Designing a minibinder against a Pedobacter DUF2147 domain-containing protein

This site asks a binder to cover nonpolar side chains while accommodating the lysines and acidic residues beside them, whose charges are costly to bury without a partner. The target is a DUF2147 domain-containing protein from Pedobacter, and the binder is a helical miniprotein of 65 residues.

Target sequence: MKSLLTTILVFLTSFASQAGNNSTDYKKNFNLSHNGNDILGHWRSAHGSGKIEIYKKGEKFFGKLIWLKTPNDENGKPLTDIKNPDEALRNRPIMGLEIFRDLAYKGNNTWGGGTVYDPKSGKTYNCQMSLQSERELDIRAFFGIALIGKTETWTRVD

Starting binder: MEFTEEQKEVLKNVDQDKLADIGDYEDFKSVILGLGFNEEQAEYLWEHMQELKHIREFLKNGYPQ

At the outset, the binder's fourth helix lies across target strands and loops, with I55 on target Y125 and A141, and F58 on target I99, V116 and D118. Its first two helices meet the target loop around L147, and its tail reaches target L68 and K120. Each mutant is made from, and compared with, the best design so far, called the incumbent. All structures here are computational predictions, and all effects are calculated from their interfaces rather than measured.

For Q16M/G34V/L35I, the predicted direction of binding is downward. The mutant cannot be placed reliably on the target. Binder Q16 had hydrogen-bonded to the backbone of target L147 and G149, which a methionine side chain cannot do. That loss is a plausible cause, although the other mutations put β-branched residues into the third helix and could disturb the fold.

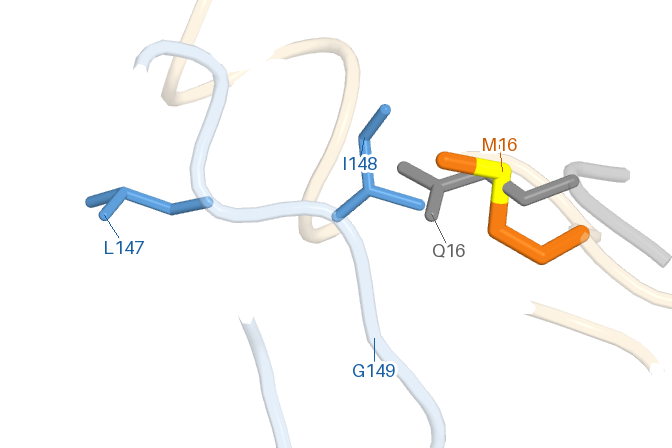
Q16M beside target L147, I148 and G149, with the old side chain gray, the new one orange and target residues blue. In every panel, a dashed line is a polar contact in that particular model; the discussion ignores those that don't recur across predictions.

With P64E, the modelled association with the target seems to hold. The tail proline rested against target K120, whereas glutamate lies against target S49 and makes a backbone hydrogen bond to K120. The exchange appears even, and the incumbent stays.

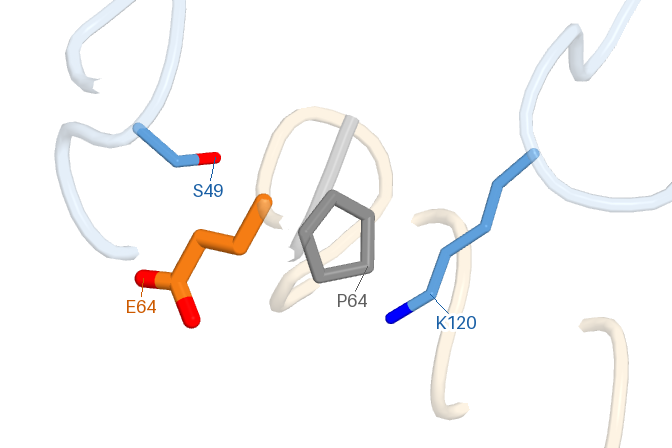
P64E with target S49 and K120.

In the F58H/L59I mutant, the binder's predicted hold is about unchanged. On the fourth helix, histidine gives up target I99 and V116 but hydrogen-bonds to D118. Isoleucine keeps target K150 and E152, leaves I139 and A141, and moves its backbone hydrogen bond from W154 to H47. The binder shifts, perhaps making up for the lost packing, and neither mutation is kept.

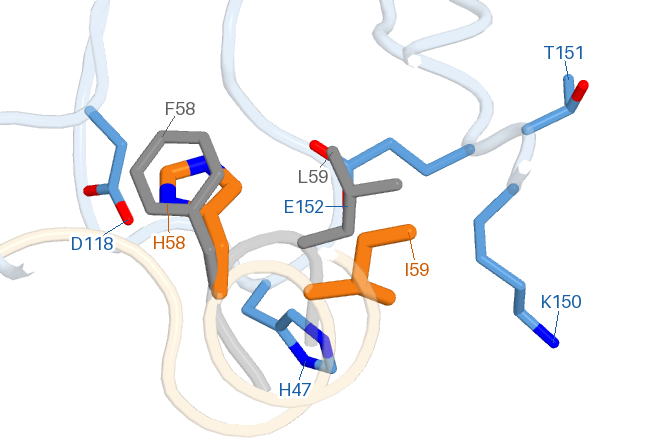
F58H/L59I near target H47, D118, K150 and E152, with the old binder laid onto the new pose.

H48R/I55L/R56H moves predicted binding downward. In the incumbent, these fourth-helix residues cover target F143 and I148, Y125 and A141, and K150, respectively. The mutant has no dependable bound arrangement, so its contacts cannot show whether charge beside a nonpolar patch, altered branching or shorter reach is responsible.

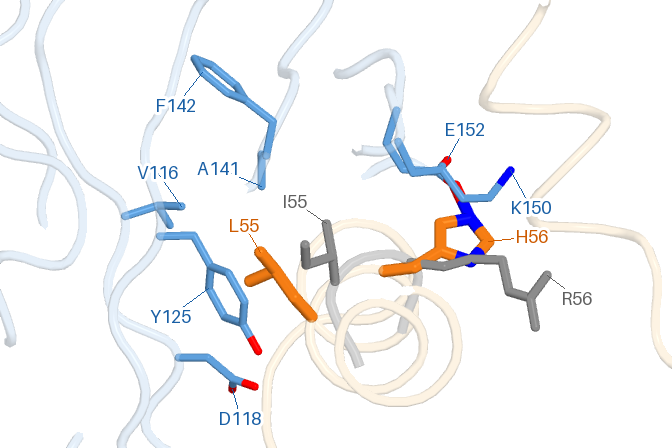
I55L and R56H among target Y125, A141, F142 and K150.

With F3L, the computed association appears steady. Near the binder's N-terminus, leucine only grazes target I145, which phenylalanine had covered. Binder Y44 now lies against I145 and hydrogen-bonds to its backbone, possibly compensating. The starting design remains the incumbent.

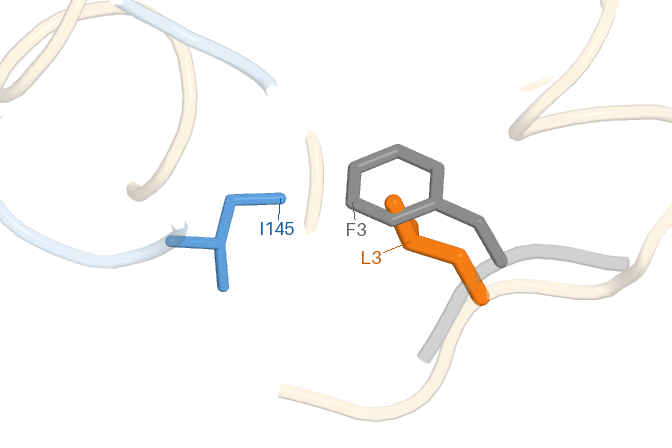
F3L beside target I145.

In the E57D/Y63F mutant, the binder's predicted hold is stronger. On the fourth helix, D57 forms a salt bridge with target K120, where glutamate had no lasting contact. In the tail, the ring leaves target L79, I94 and K120 for G50, L65, I99 and W154, keeping L68 and P119 and adding a backbone hydrogen bond to S49. Losing the hydroxyl may suit this nonpolar patch, but either mutation could supply the gain. Both are carried forward.

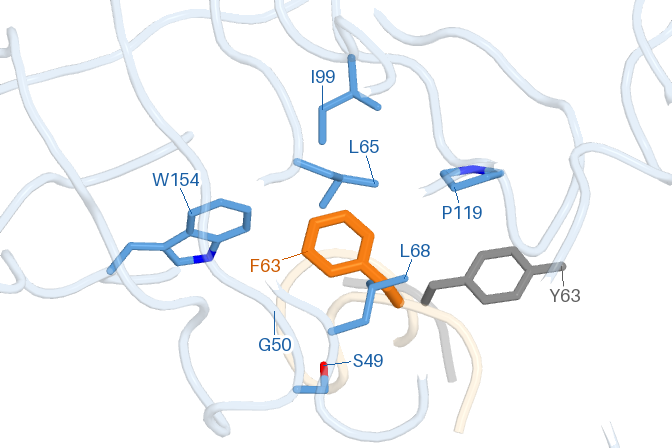
Y63F among target S49, L65, L68, I99 and W154.

For G62F, predicted binding shows no clear movement. The new tail ring replaces a backbone hydrogen bond to target S49 with packing against S45, G50, L65, I99 and W154. Binder F63 meanwhile loses target S49, G50 and I99 and picks up I94. The rings seem to compete for one surface, and glycine stays.

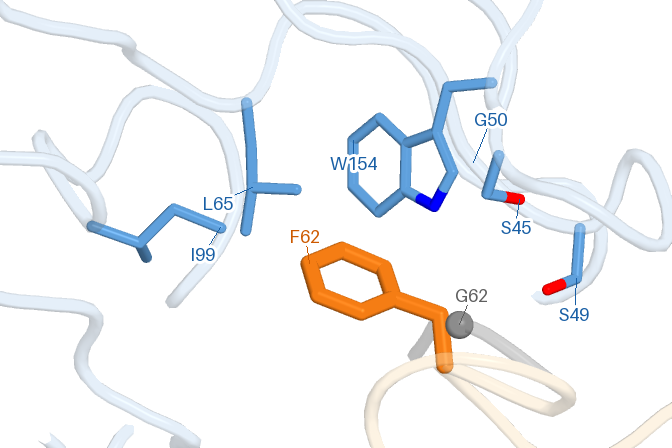
G62F with target S45, G50, L65, I99 and W154.

With K18E/V31A/F63L, the modelled association seems to hold. The mutations in the second and third helices remove contact with target V10 and a marginal one with T7. Binder L63 retains target S49, G50 and L65 but no longer reaches L68, I99, P119 or W154. A smaller nonpolar residue thus looks tolerable in this combination, though the contacts do not explain why so little changes. The incumbent stands.

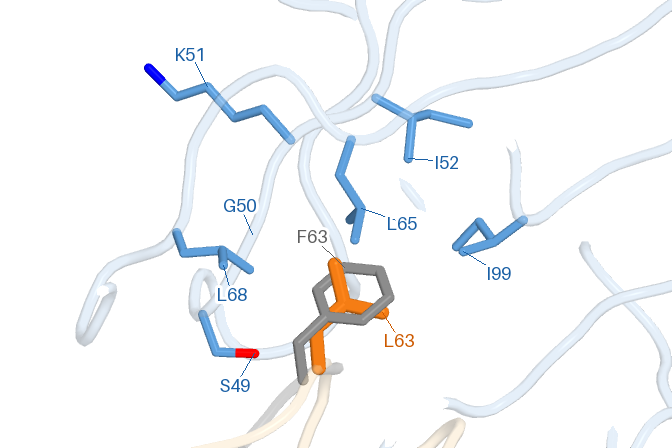
F63L near target S49, G50, L65, L68 and I99.

In the L52Y mutant, the computed hold on the target is stronger. Leucine at this fourth-helix position touches target G149, while tyrosine extends to K150 as well. A broad ring can lie along the hydrocarbon part of a lysine, which probably explains the benefit. The gain belongs to this mutation alone, and Y52 joins the incumbent.

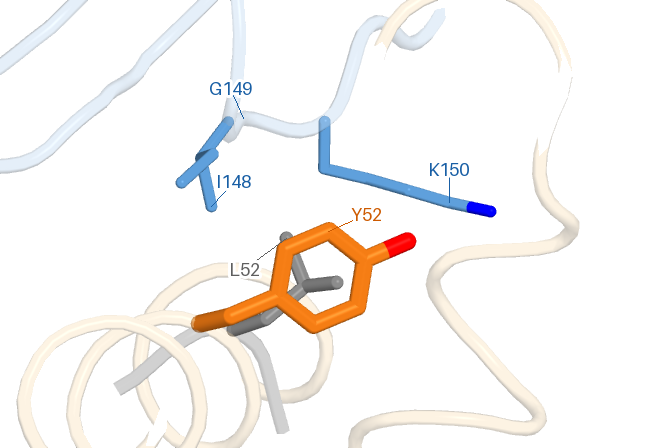
L52Y beside target I148, G149 and K150.

L59N/N61D sends predicted binding sharply downward. Near the end of the fourth helix, N59 keeps target E152 and gains a backbone hydrogen bond to H47, but loses leucine's packing against K150. Binder D61 forms a salt bridge with target K120 as binder D57 loses its own. The likely reading is that nonpolar cover is sacrificed while a salt bridge merely changes hands, though the two effects are not separated.

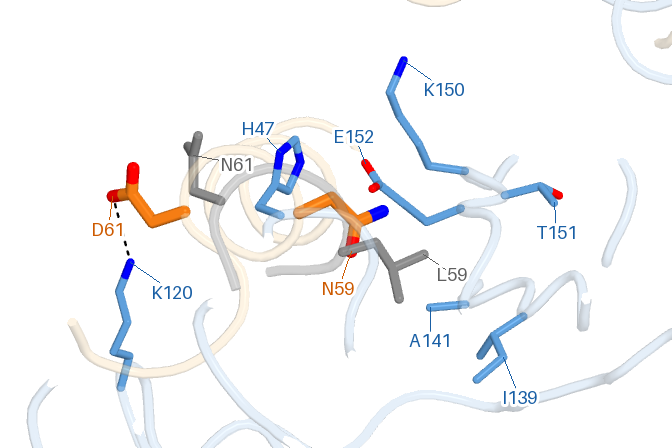
L59N/N61D with target H47, K120, K150 and E152.

With F63H, the modelled association seems to deteriorate. Histidine keeps target L68 but loses G50, L65, I99, W154 and the backbone hydrogen bond to S49. Since leucine was tolerated here alongside other mutations, the trouble is more likely the polarity of imidazole than its smaller size. F63 stays.

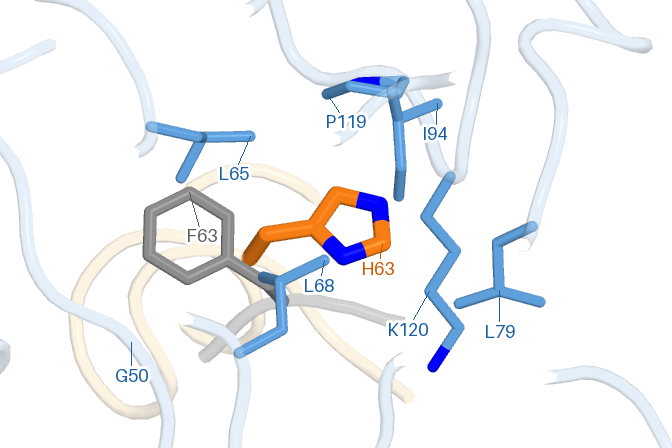
F63H among target G50, L65, L68, I94 and P119.

In the N13Q/H54Y/N61L mutant, the binder's predicted hold is stronger. Q13 in the first helix reaches target F15, and Y54 in the fourth adds target S121 to the existing K123 contact. In the tail, L61 replaces a loosely engaged asparagine and covers target S45, G50, L65 and W154, while binder F63 moves toward target I94 and K120. Broader packing may account for the gain, and all three mutations enter the incumbent.

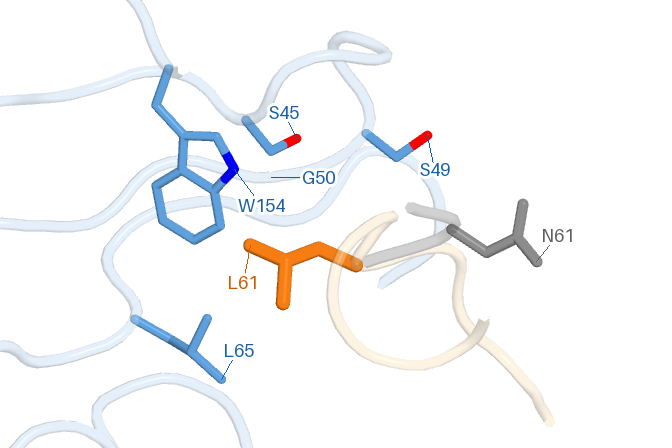
N61L near target S45, G50, L65 and W154, with the old binder laid onto the new pose.

For Q16Y/H48S/F63Q, the predicted direction of binding is steeply downward. Y16 still touches target I148 but lacks glutamine's hydrogen bonds to that loop's backbone. S48 loses target F143, and Q63 only brushes target K120, abandoning L68, T70, I94 and P119. The binder shifts, and with several regions disturbed, no single mutation can be blamed.

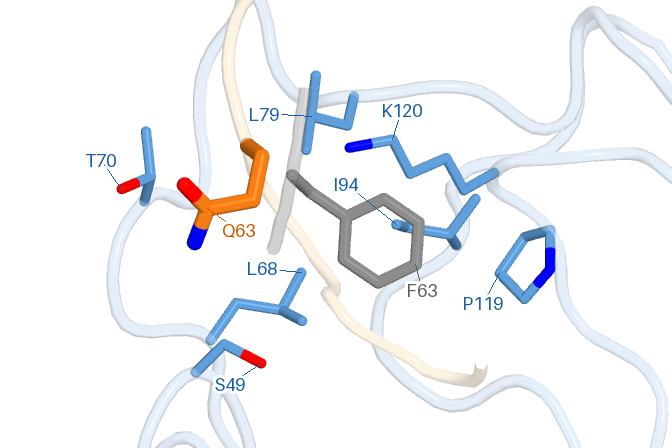
F63Q with target L68, T70, I94, P119 and K120.

With L61N, the computed association appears to hold. The restored asparagine trades leucine's packing for a backbone hydrogen bond to target S49, and binder F63 returns to target G50 and L65. The ring apparently fills in, suggesting that the earlier triple mutant's gain does not rest on leucine alone. The incumbent retains L61.

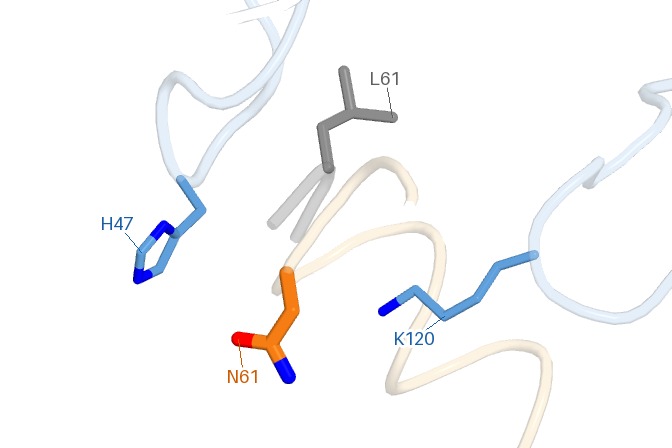
L61N with target H47 and K120, the old binder overlaid on the new pose.

In the Y54T/K60Y mutant, the expected hold on the target is much the same. Threonine makes only glancing contacts where tyrosine covered target S121 and K123. At the end of the fourth helix, Y60 keeps target H47 and adds A46 and E152. The binder shifts and its D57 salt bridge disappears, so gains and losses may cancel. Neither mutation is adopted.

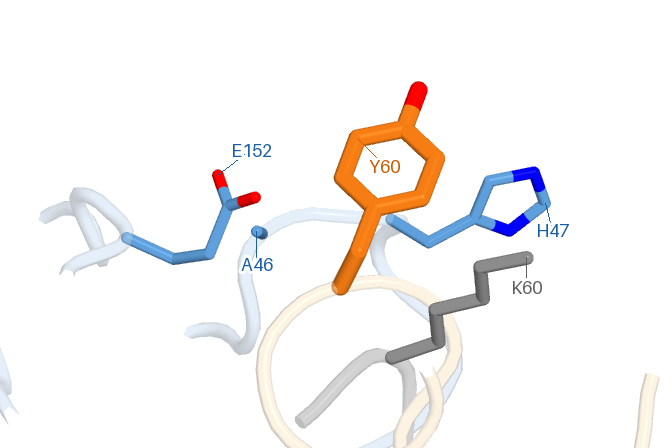
K60Y beside target A46, H47 and E152.

Y54T/F63Q moves predicted binding far downward. In a shifted pose, T54 rests on target Y125 instead of S121 and K123, while Q63 leaves the nonpolar surface and only skims target S49. Binder D57 also loses its salt bridge. Because Y54T was tolerated with K60Y, and other polar replacements of F63 fared poorly, glutamine is the likelier cause.

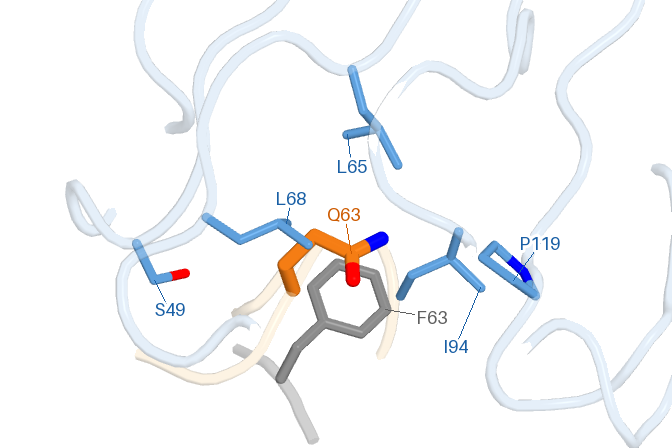
F63Q near target S49, L68, I94 and P119, the old binder overlaid on the new pose.

With D27A/R56K, the modelled association seems to deteriorate greatly. Position 27 in the third helix has no persistent target contact in either form. K56 scarcely reaches target K150, against which arginine had packed, and the tail loses contacts with target L79 and K120. These modest changes do not explain so large a drop, and an effect within the binder is possible.

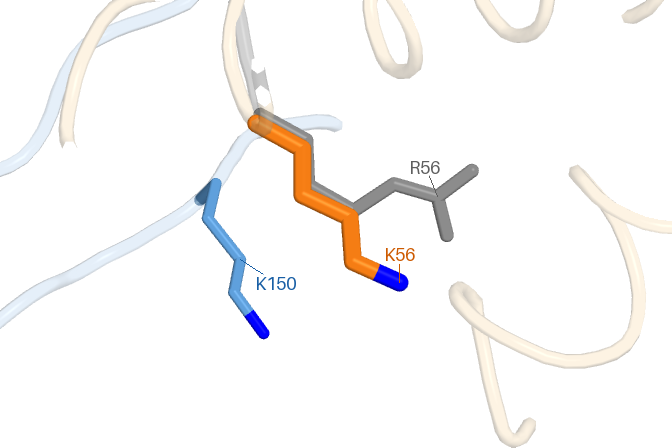
R56K beside target K150.

The best design overall carries N13Q/L52Y/H54Y/E57D/N61L/Y63F. It is predicted to bind far better than the starting design, and its interface is modelled with confidence.

Final binder: MEFTEEQKEVLKQVDQDKLADIGDYEDFKSVILGLGFNEEQAEYLWEHMQEYKYIRDFLKLGFPQ

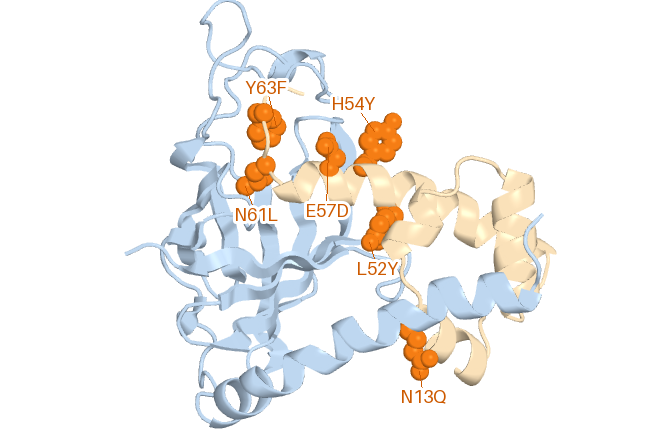
The final complex, with the target pale blue, the binder pale orange and side chains that differ from the start as orange spheres.

The predictions favor a binder whose fourth helix and tail spread nonpolar side chains across this target. The clearest preferences are tyrosine at binder position 52, against target G149 and K150, and a hydrophobic residue such as phenylalanine at 63, near target L68. Binder positions 61, 62 and 63 can each cover target G50 and L65, but a second ring at 62 adds no clear benefit. Binder D57 facing target K120, Y54 on target K123 and Q13 on target F15 are favored as parts of combinations.

The models also support keeping Q16 for hydrogen bonds to the target backbone, the aliphatic I55 and L59, and the packing of H48 and R56, although this evidence comes from grouped mutations. They disfavor histidine at 63 and combinations that put glutamine there, the polar pair L59N/N61D, and D27A/R56K. A new salt bridge looks unhelpful when it displaces an existing one and nonpolar packing is lost along the way.